# A nanobody against the helix and strand face of YtkD

The surface covered by this nanobody (VHH) consists of a helix, the loop leading into it and a neighbouring β-strand on YtkD, a nucleoside triphosphatase from Brockia lithotrophica. The helix presents hydrophobic side chains, while the strand offers backbone groups for hydrogen bonding.

Target sequence: MYPHTFSDRLGNRIELVWEESGKGLPPEAPTDVLVVPQLGRGLVFTRHRTRGIELPGGKIHPGEPPLLAAAREAYEEAGISFRALRRIGAYRIRAPEGTLLHVKIVFWGEVDALLPFPAASDGLEALVYPEPPSPPLPVPPFSPYLGDDLYAHILTYGRKKGWLPP

Starting binder sequence: EVQLVESGGGLVQPGGSLRLSCAASGSDLSDNIMAWYRQAPGKGRELVAGIDGGSNTSYADSVKGRFTISRDNAKNTLYLQMNSLRPEDTAVYYCAFFDEDPEELITFLYWGQGTLVTVSS

The two are predicted to dock like this:
């Protein structure tokens, strides 16, 4: 079924589609990426200095493939090195009045290594959860922008694929 | 087995130029994403430049206009031309290959061992 539709904490409408839905990814040009870094049976998050704990992600640079942006953001935010990346879906973020704000491609990554993170002036760091934290996620310390519905759908997807334990 | 071998690093004065090469074996670089990363002493790794399966390129703001990424598919080799080098460009430079498997819908990432670039008077 197309798509999973829900609201974020800011009142924006989220329209999420998985790669296997048979509907294809959104036709709009992607603007951002979100990365789900899996290490063993758990997940790796990043700590943003002001937003809190969240999954890595950010804007796609002009001319940059979304796959490269996913790898870049995870390296830049938490020193994450991947063995493999899979494009698993995408979501649109619409303002309450209907304006399309973002088109985000979702990647699932198998973490190869966490590189030593030198002291950073902005406070970013890698946070390893040996088991995925269960939604709803407490705010603080988690980012209010992560969104419990989006995160819950991601976990369900990973479990359905057999990547995460039940 | 995919192997990436970087070369062309060395000591250069500020304002100088170097050309880095990354020769690949075990897989065809054609139509795949490639990138150069660097890691300065005491810093995290950063993306320097990327090239997609076609000819589209992207660059970090700090190197835009000075560095050029390119690929020679016949030689299975990725290049980084670095001009107007600055002391801040001193780092170990790494080649990255995003080996896409369209049938399995997975991309494997491979890295070279790195080549040291030192920009110093």
């Amino acid at each position: 079924m197309y798509p999973h539709t829900f609201s974020d904490r800011l009142g924006n409408r989220i329209e999420l589609v998985w790669e296997e839905s048979g509907k294809g990814l959104p036709p709009e040009a992607p603007t951002d990426v979100l990365v789900v870094p899996q290490l063993g049976r758990g997940l790796v998050f990043t700590r943003h200095r002001t937003r809190g704990i969240e999954l890595p992600g950010g804007k796609i640079h002009p001319g940059e493939p979304p796959l490269l942006a996913a790898a870049r953001e995870a390296y830049e935010e938490a020193g994450i090195s991947f063995r493999a990346l899979r494009r698993i879906g995408a979501y649109r973020i619409r303002a309450p009045e209907g304006t399309l704000l973002h088109v985000k491609i979702v990647f699932w990554g198998e973490v190869d290594a966490l590189l030593p993170f030198p002291a950073a002036s902005d406070g970013l760091e890698a946070l390893v959860y040996p088991e995925p934290p269960s939604p709803p996620l407490p705010v603080p310390p988690f980012s209010p922008y992560l969104g419990d519905d989006l995160y819950a759908h991601i976990l369900t997807y990973g479990r359905k694929k057999g990547w995460l334990p039940p | 087995e995919v192997q990436l071998v970087e070369s062309g690093g060395g000591l250069v004065q500020p304002g100088g130029s170097l050309r880095l090469s990354c020769a690949a074996s075990g897989s065809d670089l054609s139509d795949n994403i490639m990138a150069w990363y660097r890691q300065a002493p005491g810093k995290g790794r950063e993306l320097v430049a990327g090239i997609d399966g076609g000819s589209n390129t992207s660059y970090a703001d700090s190197v835009k206009g000075r560095f050029t990424i390119s690929r020679d598919n016949a030689k299975n080799t990725l290049y980084l031309q670095m001009n107007s080098l600055r002391p801040e460009d001193t780092a170990v430079y790494y080649c990255a290959f995003f080996d896409e498997d369209p049938e399995e819908l997975i991309t494997f990432l491979y890295w070279g061992q790195g080549t040291l670039v030192t920009v110093s008077s």

All structures and effects on binding described here are computed, so they are plausible estimates and not experimental measurements.

In the starting design, binder residues I33 and A35 of CDR1 and F98 of CDR3 gather around target L67 and L68 on the helix. From the binder's framework, L47 meets target L68 and R72, while R45 and W111 rest against target Y75. Binder residues 104 to 109 of CDR3 follow the target strand from F82 to R86. Each mutant is made from, and compared with, the current lead, meaning the best design up to that point.

## The helix and strand under CDR3, and the CDR2 rim

With F98R/T107S in place, the binder is predicted to bind far worse. In the current lead, binder F98 covers target L67, L68 and A71, and binder T107 touches target L67 while its backbone hydrogen-bonds to that of target L85. The mutant cannot be placed reliably on the target. A charged arginine probably suits the hydrophobic patch poorly, but its effect cannot be separated from that of the serine.

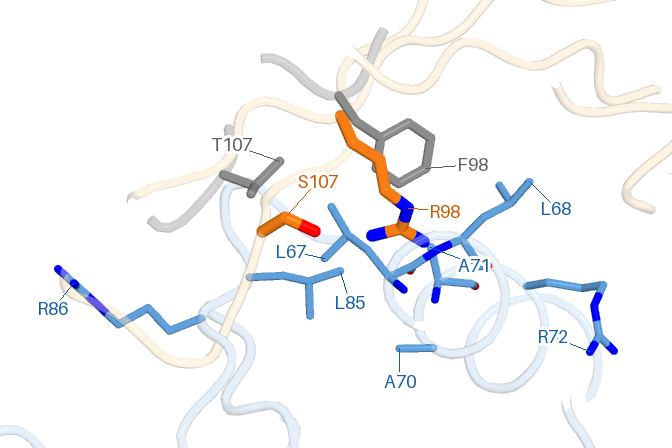
F98R/T107S laid onto the earlier design's pose near target L67, L68, A71 and L85, with old side chains in gray, new ones in orange and target residues in blue. Only one of the repeated predictions is pictured each time, with dashes for its possible hydrogen bonds; only those that persist from model to model count as bonds in the text.

D52N/S58K seems to diminish predicted affinity. Both mutations lie in CDR2, where binder D52 grazes target P65 and binder S58 brushes target P62, G63, E64 and L68. N52 has no consistent partner, and K58 only skims target G63. Elsewhere, binder L47 leaves target R72 and binder E104 loses its backbone hydrogen bond with target R86. Binder L105 gains contact with target E19 and a backbone bond to target R87, which apparently does not compensate.

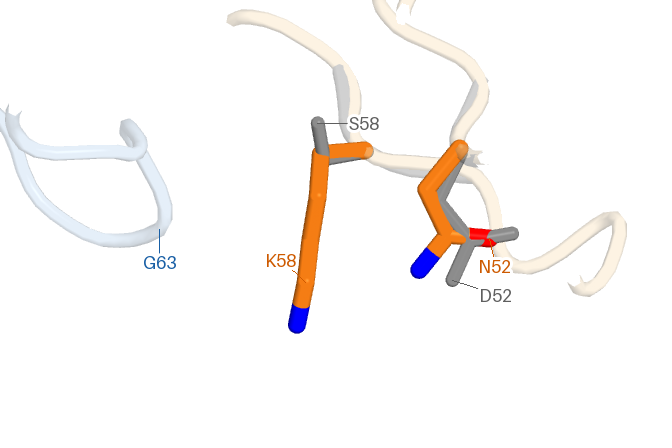
D52N/S58K with target G63, the old binder laid onto the new pose.

For predicted binding, T107V is highly detrimental. Where the binder's threonine lies against target L67 and pairs with target L85, the valine mutant has no dependable binding geometry. Valine has almost the same shape as threonine, with a methyl replacing the hydroxyl. This suggests that the position needs polarity, even though its neighbour on the target is a leucine.

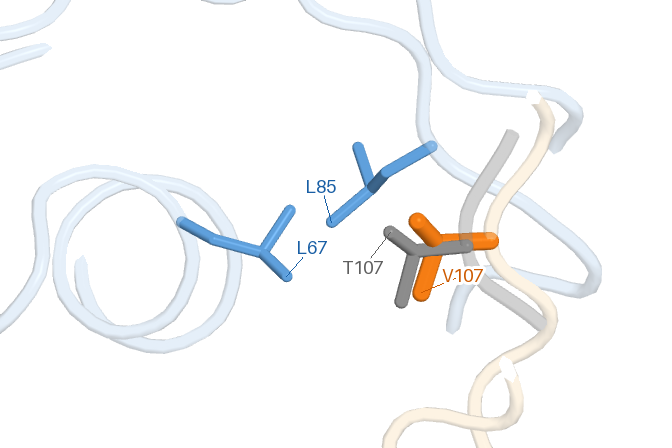
T107V beside target L67 and L85.

The I106F/F108L mutant is expected to bind much less strongly than the current lead. In CDR3, binder I106 spans target A84 and R86, whereas F106 keeps only R86. Binder F108 spans target R83 and A84, whereas L108 keeps only A84. The bond from binder E104 to target R86 also goes, although binder R45 gains a backbone hydrogen bond with target Y75. Both replacements are hydrophobic, so the fit along this strand seems to depend on shape as well.

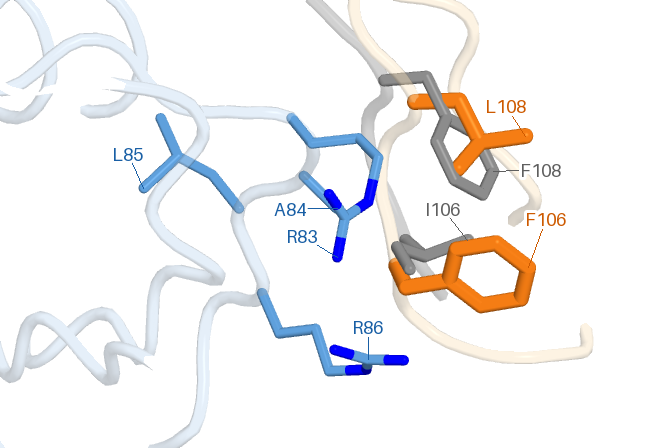
I106F/F108L with target R83, A84, L85 and R86.

In the model, T57K neither helps nor hurts binding appreciably, and it is not carried forward. Binder T57 in CDR2 just reaches target G63, and the lysine makes similarly faint contact with target P62 and G63. Binder R45 again gains its bond with target Y75. A position this peripheral probably leaves a long, charged side chain free to remain in solvent.

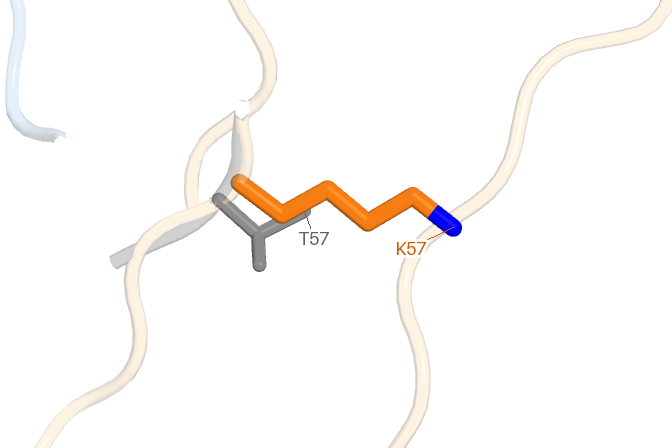
T57K, with no target residue close enough to be drawn.

Adding G50E/T107K should make modelled binding much weaker. Binder G50 in CDR2 lies at the edge of target L68, and binder T107 sits between target L67 and L85. No convincing complex emerges for the mutant. Each mutation brings bulk and charge near a target leucine, so either could be responsible.

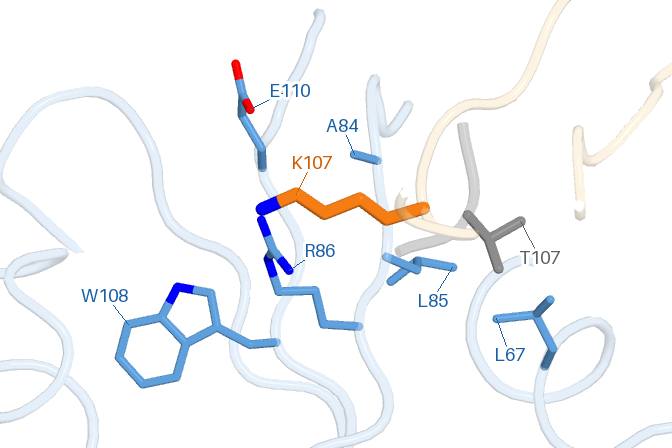
T107K laid onto the earlier design's pose, near target L67, A84, L85 and R86.

## CDR1 over the helix

With I33T, the binder is predicted to bind about as well as the current lead, which stays unchanged. Binder I33 touches target P65, L67 and L68, while the smaller threonine retains only L68. Binder L105 also picks up target E19. The full reach of isoleucine appears dispensable, unless that new contact offsets its loss.

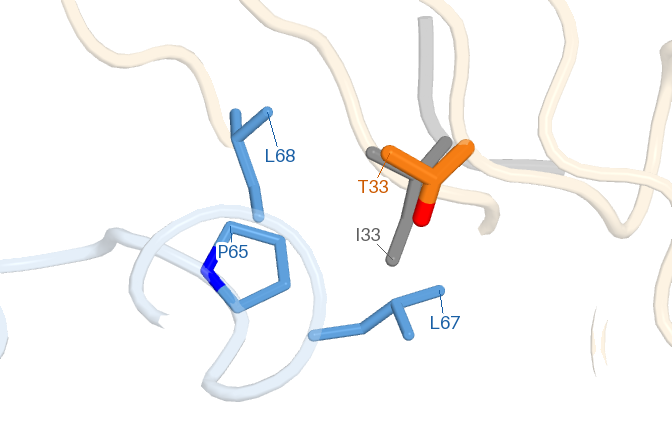
I33T with target P65, L67 and L68.

A35F/G50Q appears to lower computed affinity. Binder A35 fits against target L68, yet the much larger phenylalanine hardly reaches it, and Q50 loses the light touch that binder G50 has there. The whole binder shifts: its I33 leaves target P65 and L67, and its L47 leaves target L68. Meanwhile binder Q39 meets and hydrogen-bonds to target Y75, and binder L105 reaches target E19. A likely reading is that small residues at one or both positions leave room for the helix to seat.

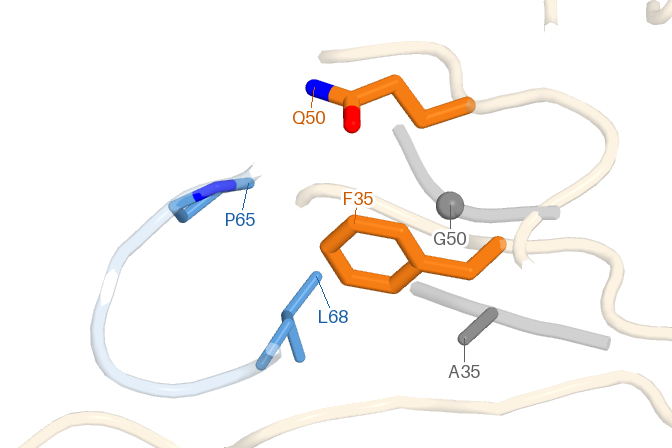
A35F/G50Q with target P65 and L68.

## The strand flanks and the loop before the helix

N56L/L109Y is strongly detrimental to predicted binding. Binder N56 in CDR2 has no regular target contact. Binder L109 in CDR3, by contrast, nestles among target F82, A84 and L85 and pairs its backbone with target R83. The mutant's placement is too uncertain to show new contacts. A tyrosine too large or polar for that niche is the likelier cause, though neither mutation is tested alone.

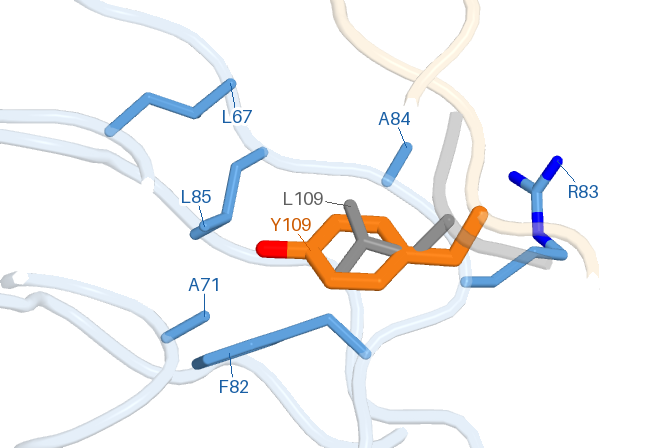
L109Y among target L67, A71, F82, R83, A84 and L85.

The M34L/L105G mutant is predicted to bind more strongly than the current lead, and it takes over that role. Binder position 34 in CDR1 has no lasting target contact as either methionine or leucine. In CDR3, binder L105 grazes target R86, and G105 lightly touches target L85, R86 and R87. These contacts do not explain the gain. Glycine may let the loop settle along the strand, or L34 may adjust the nanobody's core.

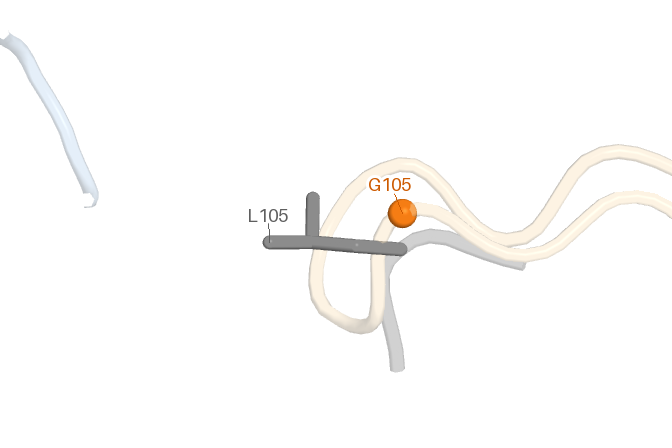
L105G, with no target residue near enough to be shown.

S58Y/F108Y helps modelled binding, and both mutations join the current lead. Binder S58 by now rests on target E64. The tyrosine keeps that contact and extends to target H61, lying against it and forming a hydrogen bond. At binder position 108, tyrosine holds on to target A84 but gives up the packing that phenylalanine makes with target R83. The new reach into the target loop, using both a ring and a polar group, is the more evident explanation, but no mutant isolates it.

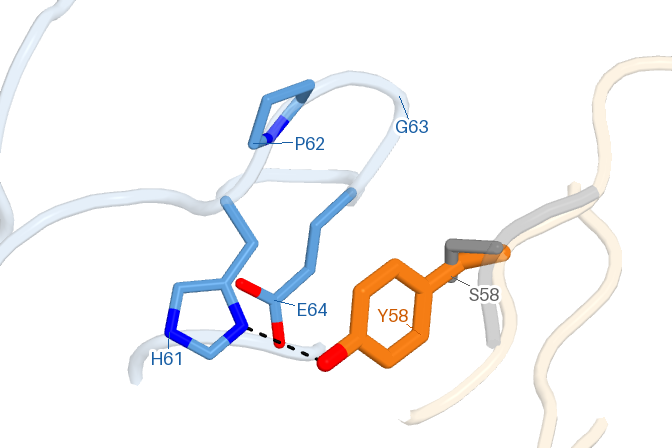
S58Y with target H61, P62, G63 and E64.

## The centre of the CDR3 strand pairing

Adding T107V/Y108A is expected to make binding far weaker. Here binder V107 preserves threonine's contact with target L67 and its backbone bond to target L85. Binder A108 only brushes target R83 and A84, where the tyrosine sits firmly on A84. Losing the ring may contribute, but T107V alone is very damaging in the starting design, so intact contacts do not show that valine is harmless.

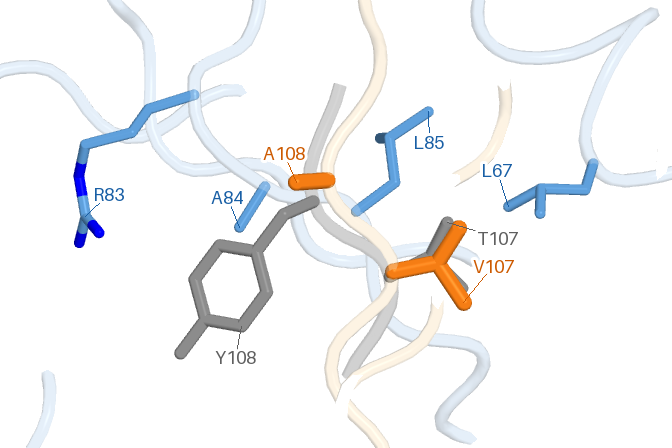
T107V/Y108A with target L67, R83, A84 and L85.

With T107P in place, the binder is predicted to bind far worse, and no trustworthy pose is found. Binder T107 touches target L67 and pairs with target L85 through the main chain. Proline has no amide hydrogen and restricts backbone angles, so it probably disrupts that pairing.

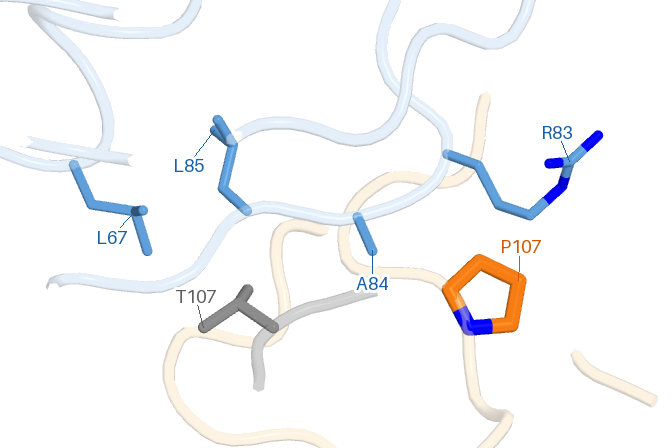
T107P laid onto the earlier design's pose, with target L67, R83, A84 and L85.

T107N seems to enhance predicted affinity, and it enters the current lead. Like threonine, binder N107 lies against target L67 and keeps the backbone bond to target L85. Elsewhere, binder A35 regains the contact with target L68 seen in the starting design. The contacts at 107 do not explain the improvement, but it fits a preference for a compact, uncharged polar side chain.

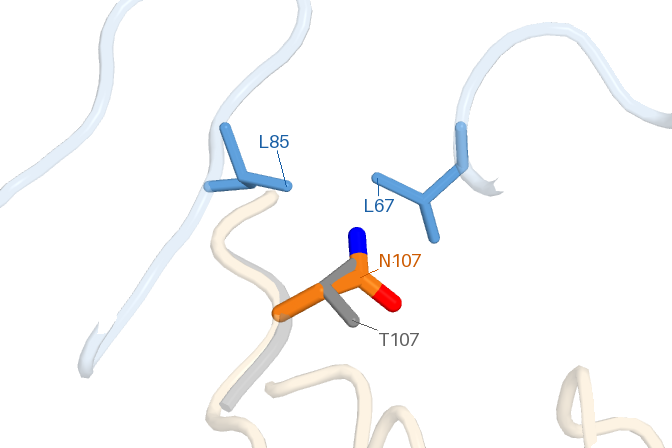
T107N beside target L67 and L85.

For computed binding, I106H/Y108D is severely detrimental. Binder H106 stays on target R86 and adds a hydrogen bond to it, but loses isoleucine's contact with target A84. Binder D108 also gives up firm contact with target A84, merely skimming it and R83. Aspartate might seem a natural partner for that arginine, yet no salt bridge appears. Nonpolar cover over target A84 is plausibly worth more than the added hydrogen bond.

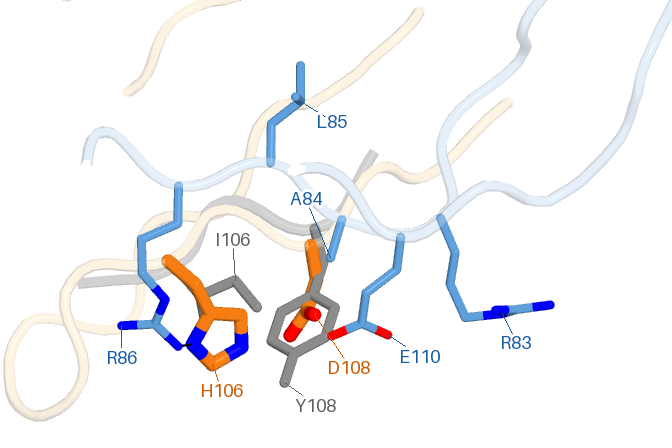
I106H/Y108D with target R83, A84, L85, R86 and E110.

## The interface as a whole

The best design overall carries M34L/S58Y/L105G/T107N/F108Y. It is predicted to bind far better than the starting design, and its interface is modelled with confidence.

Final binder sequence: EVQLVESGGGLVQPGGSLRLSCAASGSDLSDNILAWYRQAPGKGRELVAGIDGGSNTYYADSVKGRFTISRDNAKNTLYLQMNSLRPEDTAVYYCAFFDEDPEEGINYLYWGQGTLVTVSS

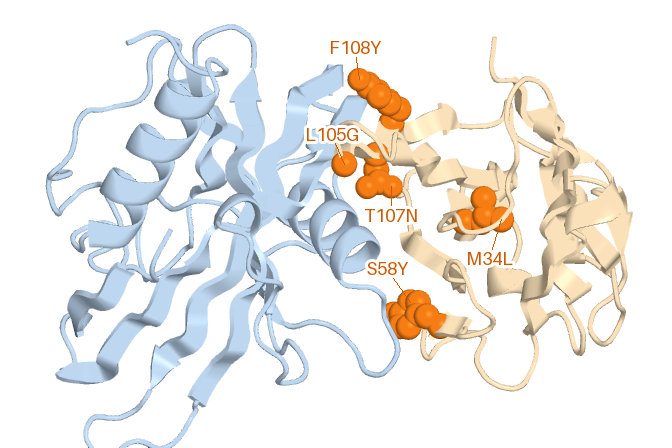
The whole final complex, with the target in pale blue, the binder in pale orange and side chains that differ from the start as orange spheres.

The predictions favor a CDR3 that pairs with the target strand, through backbone bonds from binder 107 to target L85 and from binder 109 to target R83. At binder 107, asparagine does best and threonine serves, while valine and proline are to be avoided. Around it, the favored residues are isoleucine at 106, an aromatic ring at 108 and leucine at 109, all covering target A84. Departures from that pattern fare badly, although each is seen only in a double mutant.

Over the helix, the favored binder keeps F98 on target L67, L68 and A71, with small residues at its own positions 35 and 50. Framework L47 and R45 extend the cover to target R72 and Y75. Binder Y58 reaches target H61 and is favored together with Y108, just as G105 is favored together with L34. Binder positions 33 and 57 tolerate threonine and lysine, respectively. The predictions argue against adding charge or bulk beside the helix's leucines, and against trading nonpolar contact on the strand for polar side chains near its arginines.